# Reading a Nanobody Interface on a DUF1093 Domain Protein

The surface covered here is mostly strand, joined by part of a helix and a loop. It mixes aromatic side chains with charged and polar ones, so a binder has to satisfy both kinds. The target is a DUF1093 domain-containing protein from Pediococcus acidilactici, and the binder is a nanobody. Every structure and every outcome below is computed by a model; none has been measured.

Target sequence: MGKKGLLLALISVLLLTFWKYYDDNYRYDTAYAVVKENPKAKRHIWRDEKNHQEVSYTFKYKFHFVLNNGEERDINYYLVKDKPVPLKMGKIVKAGINKEYVISKLQGVAGGHLPDNVKQKLE

Starting binder sequence: QVQLVESGGGLVQAGGSLRLSCAASGFPFSLFSMGWYRQAPGKEREFVAAISGVDGKKYYADSVKGRFTISRDNAKNTVYLQMNSLKPEDTAVYYCAVSRQRGLPYPVPLSYWGQGTQVTVSS

Structure prediction before any mutation:
């Protein structure tokens, strides 16, 4: 491999590394899931910087998301709330996701506002 | 790829101080909540402190209130834990952690962990 070939290979590696960084951290797709779990609340007690006590509740979900293009992904999500009330079973939720995690805020979706191809894959 | 490298652990006498550091790479550091957990022999891993990636708010476990201070330096991609007035009960392996779910308002079980650094407090 000559000097020009080695330089081109190095540049290609840098570009692929940059694309992976962007894809992992910034690019996301809109996806939908049905709430199929009723996890138990885990209660947390915290102190803030001023030593004020705060209470929160976390719920761990494993969502089966369906993307607009029909692709499917299983993603873990932590819901944090002030009260020990999980998401309602059967509720449809929408979020921006990448390959590993939820990037955007989780939102409820009325049933009539789903893309048709997504409706068919949600169970 | 996410990397978290802890340092600054060691042996210290009760009443002493240590400063832990966690150098982070492979993600947009300032966008994610980061924190410290610890695990003593025979105990479950427990929350120590966290700093929010959303608004910089700091959270502490009740057991460390007033003694430990978390901070972050976004220019150096580093999270610090200043531990003062150390007690034998603080003896544990301390783990740096990052939440891979964006937008969390409070510290929750974090997705990626460092290798840990041993802190031993003798009487």
């Amino acid at each position: 491999m000559g000097k020009k070939g080695l330089l081109l290979a190095l540049i290609s590696v840098l570009l692929l590394t940059f694309w992976k960084y962007y894809d992992d951290n910034y690019r996301y797709d809109t996806a939908y899931a049905v709430v199929k779990e009723n996890p138990k609340a885990k209660r947390h007690i915290w102190r803030d910087e001023k030593n004020h006590q705060e209470v929160s509740y976390t719920f761990k979900y494993k969502f089966h998301f369906v993307l607009n293009n029909g692709e499917e992904r299983d993603i873990n999500y932590y819901l944090v709330k002030d009260k020990p009330v999980p998401l309602k079973m059967g509720k449809i939720v929408k979020a921006g996701i990448n390959k590993e995690y939820v990037i955007s805020k989780l939102q409820g979706v009325a049933g009539g506002h789903l893309p048709d191809n997504v409706k068919q894959k949600l169970e | 790829q996410v990397q978290l490298v802890e340092s600054g652990g060691g042996l210290v006498q009760a009443g002493g101080s240590l400063r832990l550091s966690c150098a982070a790479s492979g993600f947009p550091f300032s966008l994610f909540s980061m924190g410290w957990y610890r695990q003593a022999p025979g105990k479950e891993r427990e929350f120590v402190a966290a700093i929010s990636g959303v608004d910089g708010k700091k959270y502490y476990a009740d057991s460390v209130k007033g003694r430990f201070t978390i901070s972050r330096d976004n220019a150096k991609n580093t999270v610090y834990l200043q531990m003062n007035s150390l007690k034998p009960e603080d003896t544990a392996v301390y783990y740096c952690a990052v939440s891979r779910q964006r937008g969390l308002p409070y510290p929750v079980p974090l997705s990626y962990w460092g290798q840990g650094t041993q802190v031993t407090v003798s009487s």

Residues are numbered sequentially along each chain as shown, not by an antibody scheme. On the target, the helix offers Y21, N25 and Y26; the strands offer H44, W46, R47, E54, S56, T58, Y77, Y78 and V80; the loop offers Y101, V102 and I103. In the starting pose, the binder's CDR1 meets the helix, CDR2 and the nearby framework meet the charged strand residues, and CDR3 reaches across strands, helix and loop. This starting design is the first incumbent, and each variant is compared with the incumbent of its moment.

## CDR1 and the start of CDR3

What happens when the binder's R100, in CDR3, becomes histidine (R100H)?

Prediction: the variant scores far below the incumbent, which stays. In the incumbent, binder R100 hydrogen-bonds to target N25 and lies against target Y101. The model finds no reliable placement for H100. Histidine is shorter and less reliably charged than arginine, so it probably replaces neither contact well.

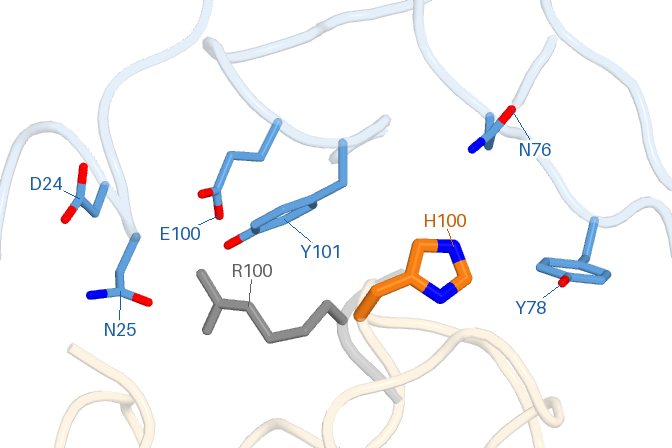
The R100H substitution laid onto the earlier design's pose, with the old side chain in gray, the new one in orange and target residues D24, N25, N76, Y78, E100 and Y101 in blue. Throughout, dashed lines are the polar contacts of just the one model drawn; some don't hold up in repeat predictions, and the text doesn't count them.

Move to CDR1. How does the design respond when the binder's L31 is exchanged for isoleucine (L31I)?

Prediction: it is predicted to bind worse, and the incumbent is kept. L31 rests against target Y26 on the helix, whereas I31 has no placement the model trusts. The two side chains are equally oily and the same size, so only their shape differs. That may matter here, but the contacts don't settle it.

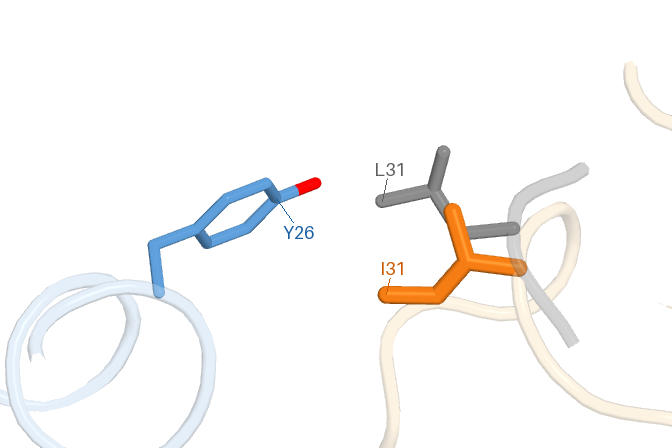
The L31I substitution beside target residue Y26.

Back in CDR3, what does a large aromatic do in place of the binder's Q101 (Q101F)?

Prediction: the variant is predicted to bind far worse, so the incumbent remains. Q101 sits against target Y77 and Y78, and its side chain hydrogen-bonds to the backbone of Y78. F101 gets no dependable pose. Phenylalanine's side chain cannot form that hydrogen bond, which is a likely part of the cost even beside two aromatic residues.

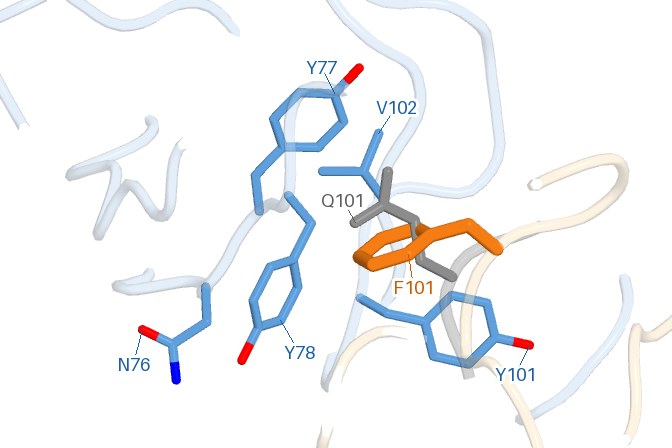
The Q101F substitution laid onto the earlier design's pose, near target residues N76, Y77, Y78, Y101 and V102.

## The middle of CDR3

Two substitutions now arrive together: F32L in the binder's CDR1 and Y106F in its CDR3. Where does the pair land?

Prediction: it scores about level with the incumbent, which is retained. Position 32 has no steady target contact before or after. Y106 makes only light contact with target W46, E54, S56, V80 and D82, while F106 settles against S56, T58 and V80. The binder's unchanged L110 also gains contact with target Y78. The contacts look fuller, yet they don't explain why the outcome fails to move.

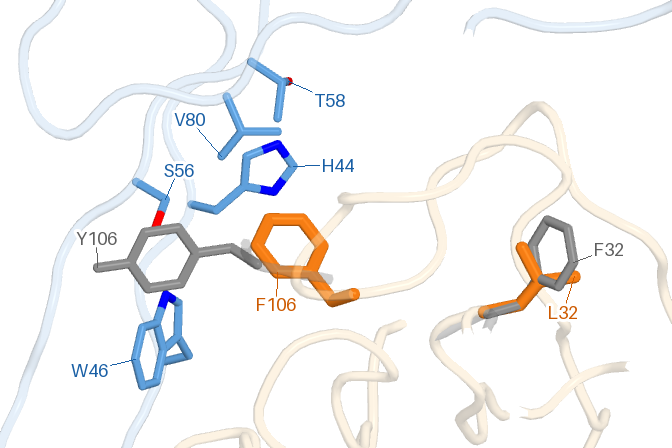
The Y106F and F32L substitutions, with the old binder laid onto the new pose and target residues H44, W46, S56, T58 and V80 shown.

Suppose Y106F is paired instead with P107I, its neighbor in CDR3. Does the design hold up?

Prediction: this variant falls far below the incumbent and is not carried forward. P107 lies against target W46 in the incumbent, but neither F106 nor I107 is placed with confidence. Y106F also appears in the preceding, nearly neutral pair, so suspicion leans toward P107I. With a different partner each time, neither pair isolates the cause.

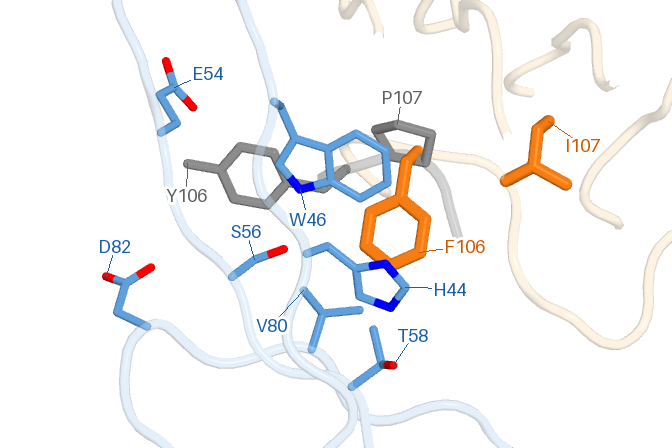
The Y106F and P107I substitutions laid onto the earlier design's pose, near target residues H44, W46, E54, S56, T58, V80 and D82.

## CDR2

In the binder's CDR2, G53 becomes serine (G53S). Can this small change shift the outcome?

Prediction: the variant scores above the incumbent and becomes the new one, so S53 is carried forward. Neither G53 nor S53 has a steady target contact. The contacts therefore give no direct reason for the gain; any benefit would have to come through the binder itself or through changes too subtle to appear in the contacts.

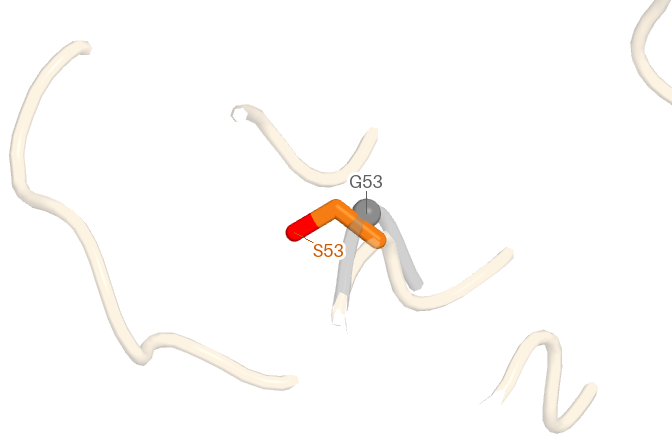
The G53S substitution, with no target residue close enough to be drawn.

## The helix contact and the CDR3 prolines

Two binder prolines change at once: P28Q in CDR1 and P105L in CDR3. What is the combined effect?

Prediction: the pair is predicted to bind far worse, and the incumbent stays. P28 touches target N25 and Y26, but Q28 keeps only Y26. P105 lies against target V80, while L105 shifts to W46. Elsewhere, the binder's L31 loses Y26 and its Y106 loses a hydrogen bond to S56, although Y59 gains D48 and Y106 gains H44. New contacts don't make up for the losses, and the pair cannot say which proline matters more.

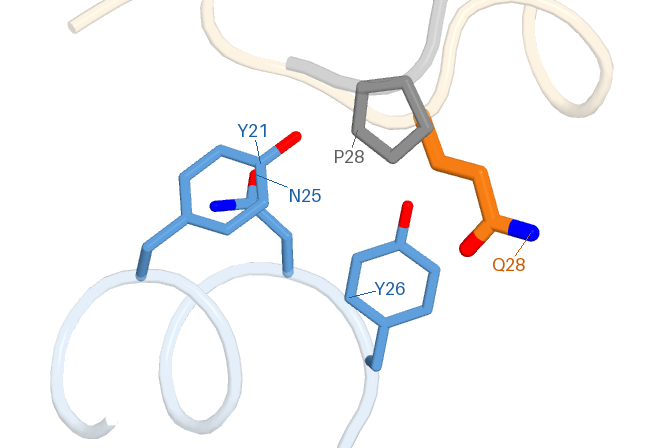
The P28Q substitution near target residues Y21, N25 and Y26.

What if only the second of those positions changes, with threonine replacing the binder's P105 (P105T)?

Prediction: this single substitution also scores far below the incumbent, which is unchanged. P105's contact with target V80 disappears, and T105 finds no steady partner. Threonine is more polar than proline, so it is probably a poorer match for oily V80.

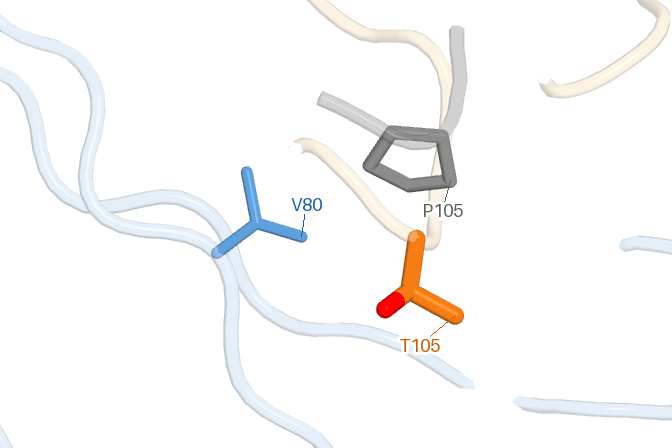
The P105T substitution near target residue V80.

Next, L104T and Y112Q are made together, both in the binder's CDR3. How does this variant compare?

Prediction: far worse than the incumbent, which is kept. L104 has only slight contact with target Y78 and V80, and T104 has none that is steady. Y112 hydrogen-bonds to target E100, a link that Q112 does not replace. The binder's R100 also loses a salt bridge with E100. Fewer polar links to that acid may contribute, but the pair leaves each substitution's share unknown.

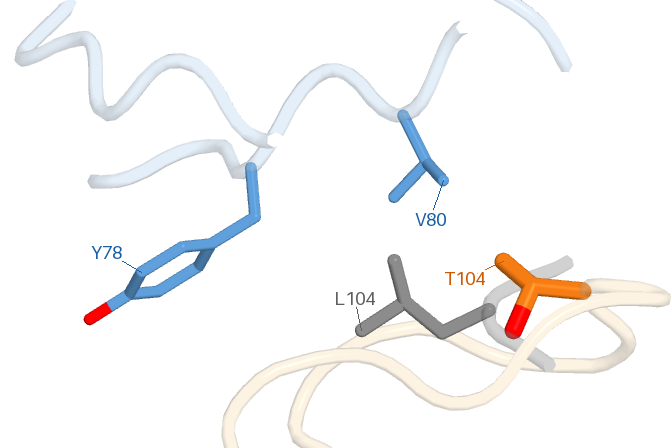
The L104T substitution near target residues Y78 and V80.

Now the binder's CDR3 takes Y106I together with Y112F. Do oilier side chains serve it here?

Prediction: the variant is predicted to bind far worse, and the incumbent remains in place. Y106 touches target W46 and hydrogen-bonds to S56; I106 touches W46 and V80 but cannot make that bond through its side chain. F112 likewise loses the link to target E100. Contacts from the binder's Y60 to E49 and P105 to V80 vanish too. The lost polar links are a plausible factor, though the two substitutions remain tangled.

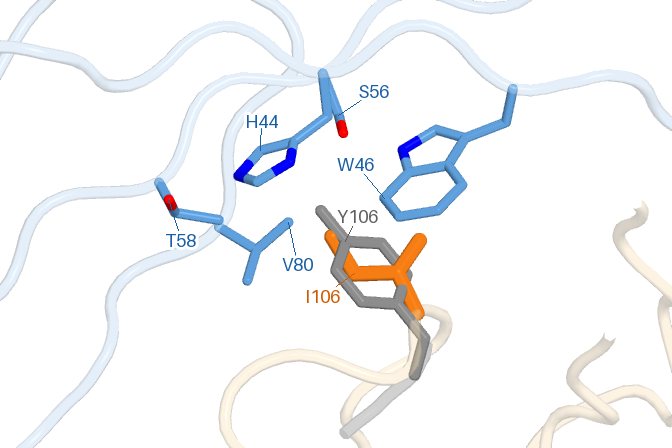
The Y106I substitution near target residues H44, W46, S56, T58 and V80.

## The edges of CDR1 and CDR3

At the edges of two binder loops, F27Y in CDR1 is joined by S99A in CDR3. Which way does the outcome go?

Prediction: the pair scores above the incumbent and replaces it, so Y27 and A99 are both carried forward. Position 27 only grazes target Y21 and N25 before and after, and position 99 has no steady target contact in either case. The binder's Y60 gains contact with target R47, while Q101 loses its contact with the side of Y78. These modest shifts don't explain the improvement, and neither substitution can claim it alone.

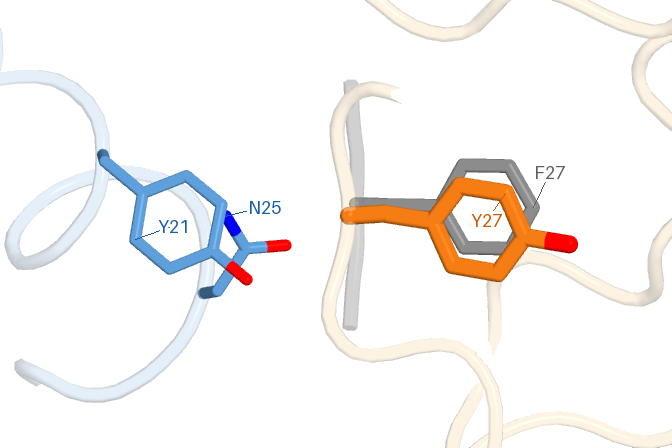
The F27Y substitution near target residues Y21 and N25.

With those changes in place, what does proline do at the binder's position 106 in CDR3 (Y106P)?

Prediction: it is predicted to bind worse than the incumbent, which stands. Y106 touches target W46 and V80 and hydrogen-bonds to S56, whereas P106 keeps only W46. Proline is smaller and has no side-chain group for that bond, a likely reason for the drop. The binder's P107 gains target H44, but Y60 loses R47 and R102 loses I103.

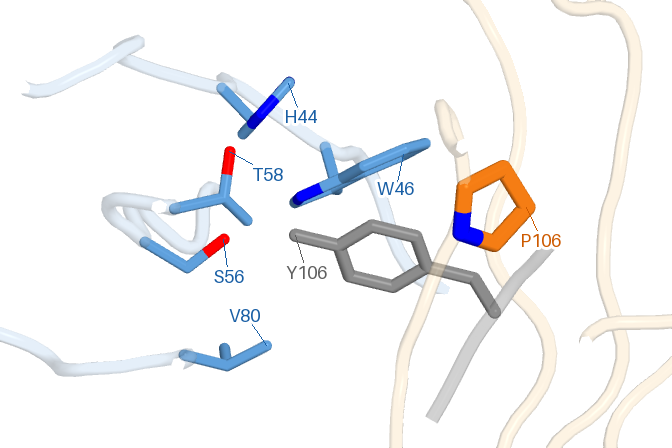
The Y106P substitution near target residues H44, W46, S56, T58 and V80.

Near the end of the binder's CDR3, L110P is combined with Y112Q. What follows?

Prediction: the variant scores above the incumbent and takes its place, carrying P110 and Q112 forward. L110's contact with target Y78 is lost, and the hydrogen bond from position 112 moves from target E100 to Y101. Around them, the binder's R102 gains a backbone-to-backbone hydrogen bond with target V102, S111 gains contact with Y101, and V108 trades Y78 for W46. The added loop contacts may help, but they belong to the pair. Y112Q also occurs in the much weaker pair with L104T, so its effect cannot be read apart from its partners.

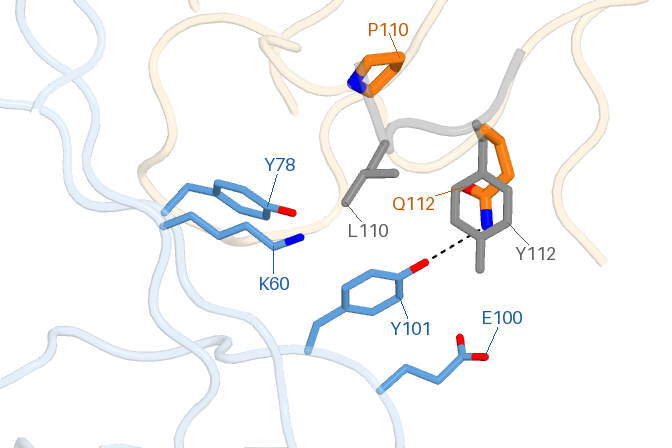
The Y112Q and L110P substitutions near target residues K60, Y78, E100 and Y101.

## The helix side of CDR1 and the end of CDR3

Two neighbors in the binder's CDR1 become isoleucine, Y27I and P28I. Is an oilier patch welcome against the helix?

Prediction: the pair lands far below the incumbent, which is retained. Y27's light contact with target Y21 and N25 disappears, and I28 keeps N25 and Y26 but loses Y21. The binder's L31 lets go of Y26, R100 loses its hydrogen bond to N25, and R102 loses its backbone link to V102. R100 and Q101 both gain contact with Y78 without rescuing the outcome. Oiliness alone seems a poor substitute for the original fit, though the pair hides each residue's share.

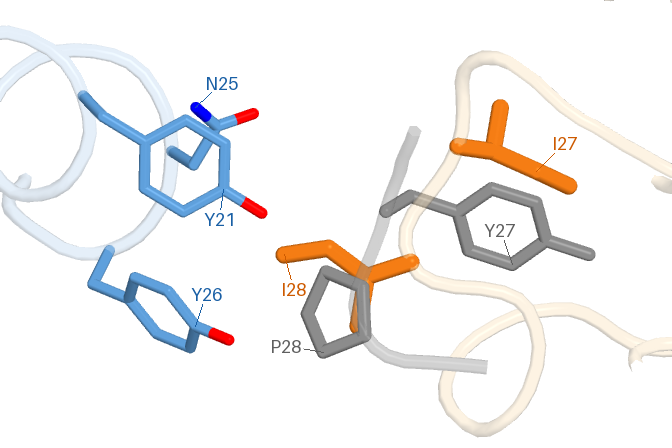
The P28I and Y27I substitutions near target residues Y21, N25 and Y26.

What does one added hydroxyl do at the binder's F32, also in CDR1 (F32Y)?

Prediction: almost nothing; the variant scores level with the incumbent, which stays. F32 lightly touches target N25, and Y32 does the same while also grazing I103. Such slight contact fits an outcome that hardly moves.

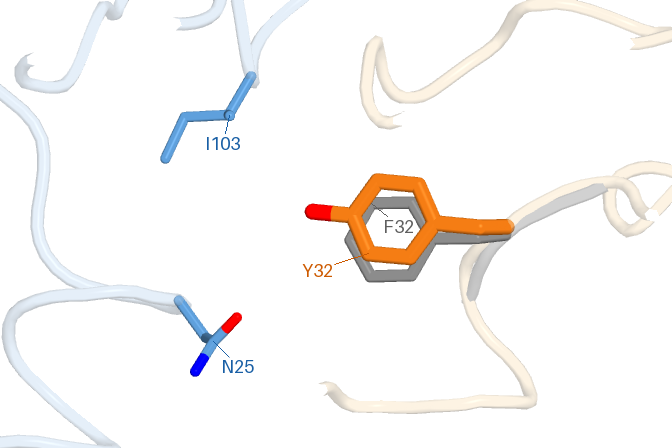
The F32Y substitution near target residues N25 and I103.

Finally, leucine replaces the binder's Q112 in CDR3 (Q112L). Does the design miss the glutamine?

Prediction: apparently not, since the variant comes out about even with the incumbent, which is kept. Q112 hydrogen-bonds to target Y101, and L112 has no steady target contact. Leucine cannot form that bond through its side chain, so the bond itself probably adds little in this setting.

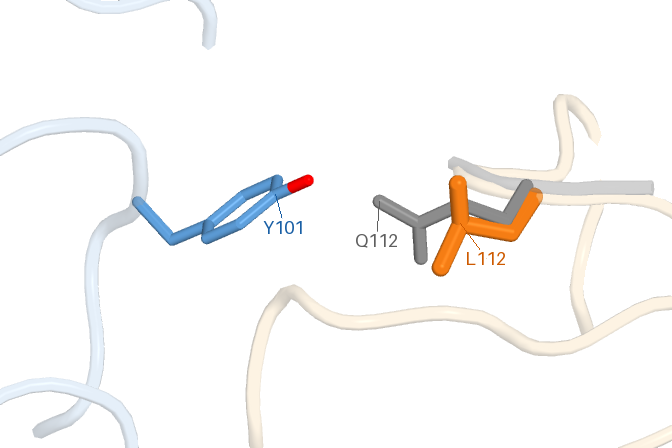
The Q112L substitution near target residue Y101.

## The final interface and what it asks for

The overall best design is the last incumbent, carrying F27Y, G53S, S99A, L110P and Y112Q. It scores far above the start, and its modelled interface is confident.

Final binder sequence: QVQLVESGGGLVQAGGSLRLSCAASGYPFSLFSMGWYRQAPGKEREFVAAISSVDGKKYYADSVKGRFTISRDNAKNTVYLQMNSLKPEDTAVYYCAVARQRGLPYPVPPSQWGQGTQVTVSS

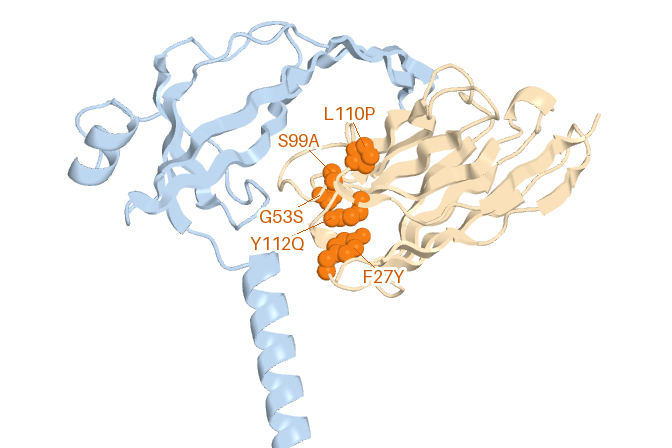
The whole final complex, with the target in pale blue, the binder in pale orange and the side chains that differ from the start as orange spheres.

Against the helix and loop, the predictions favor a long, charged arginine at binder position 100, where it reaches target N25 and Y101. They favor leucine at 31, against Y26; even isoleucine costs something there. Proline at 28 looks worth keeping, but both of its replacements are tested alongside other changes.

Against the strands, the predictions favor glutamine at 101, which combines contact with Y77 and a hydrogen bond to the backbone of Y78. Proline at 105 suits V80, and the threonine variant argues against a more polar replacement. At 106, an aromatic side chain is the safest reading: tyrosine is retained and phenylalanine is nearly neutral in one pair, while proline does worse alone and isoleucine fails in a pair. Proline at 107 and leucine at 104 also merit caution, with less certainty, because neither is tested alone.

Other positions leave more room. Position 32 tolerates tyrosine, and leucine in a pair; position 112 accepts glutamine or leucine in the final setting. Serine at 53 is favored on its own, while the gains with Y27 and A99, and with P110 and Q112, belong to pairs.

The charged rim is untested, but its modelled pairings are sensible to preserve: binder K57 with target E54, K58 with E49, and D62 with R47. Overall, the predictions favor keeping the specific polar and proline contacts at the center, avoiding swaps that merely add oiliness, and exploring first where the binder touches the target lightly or not at all.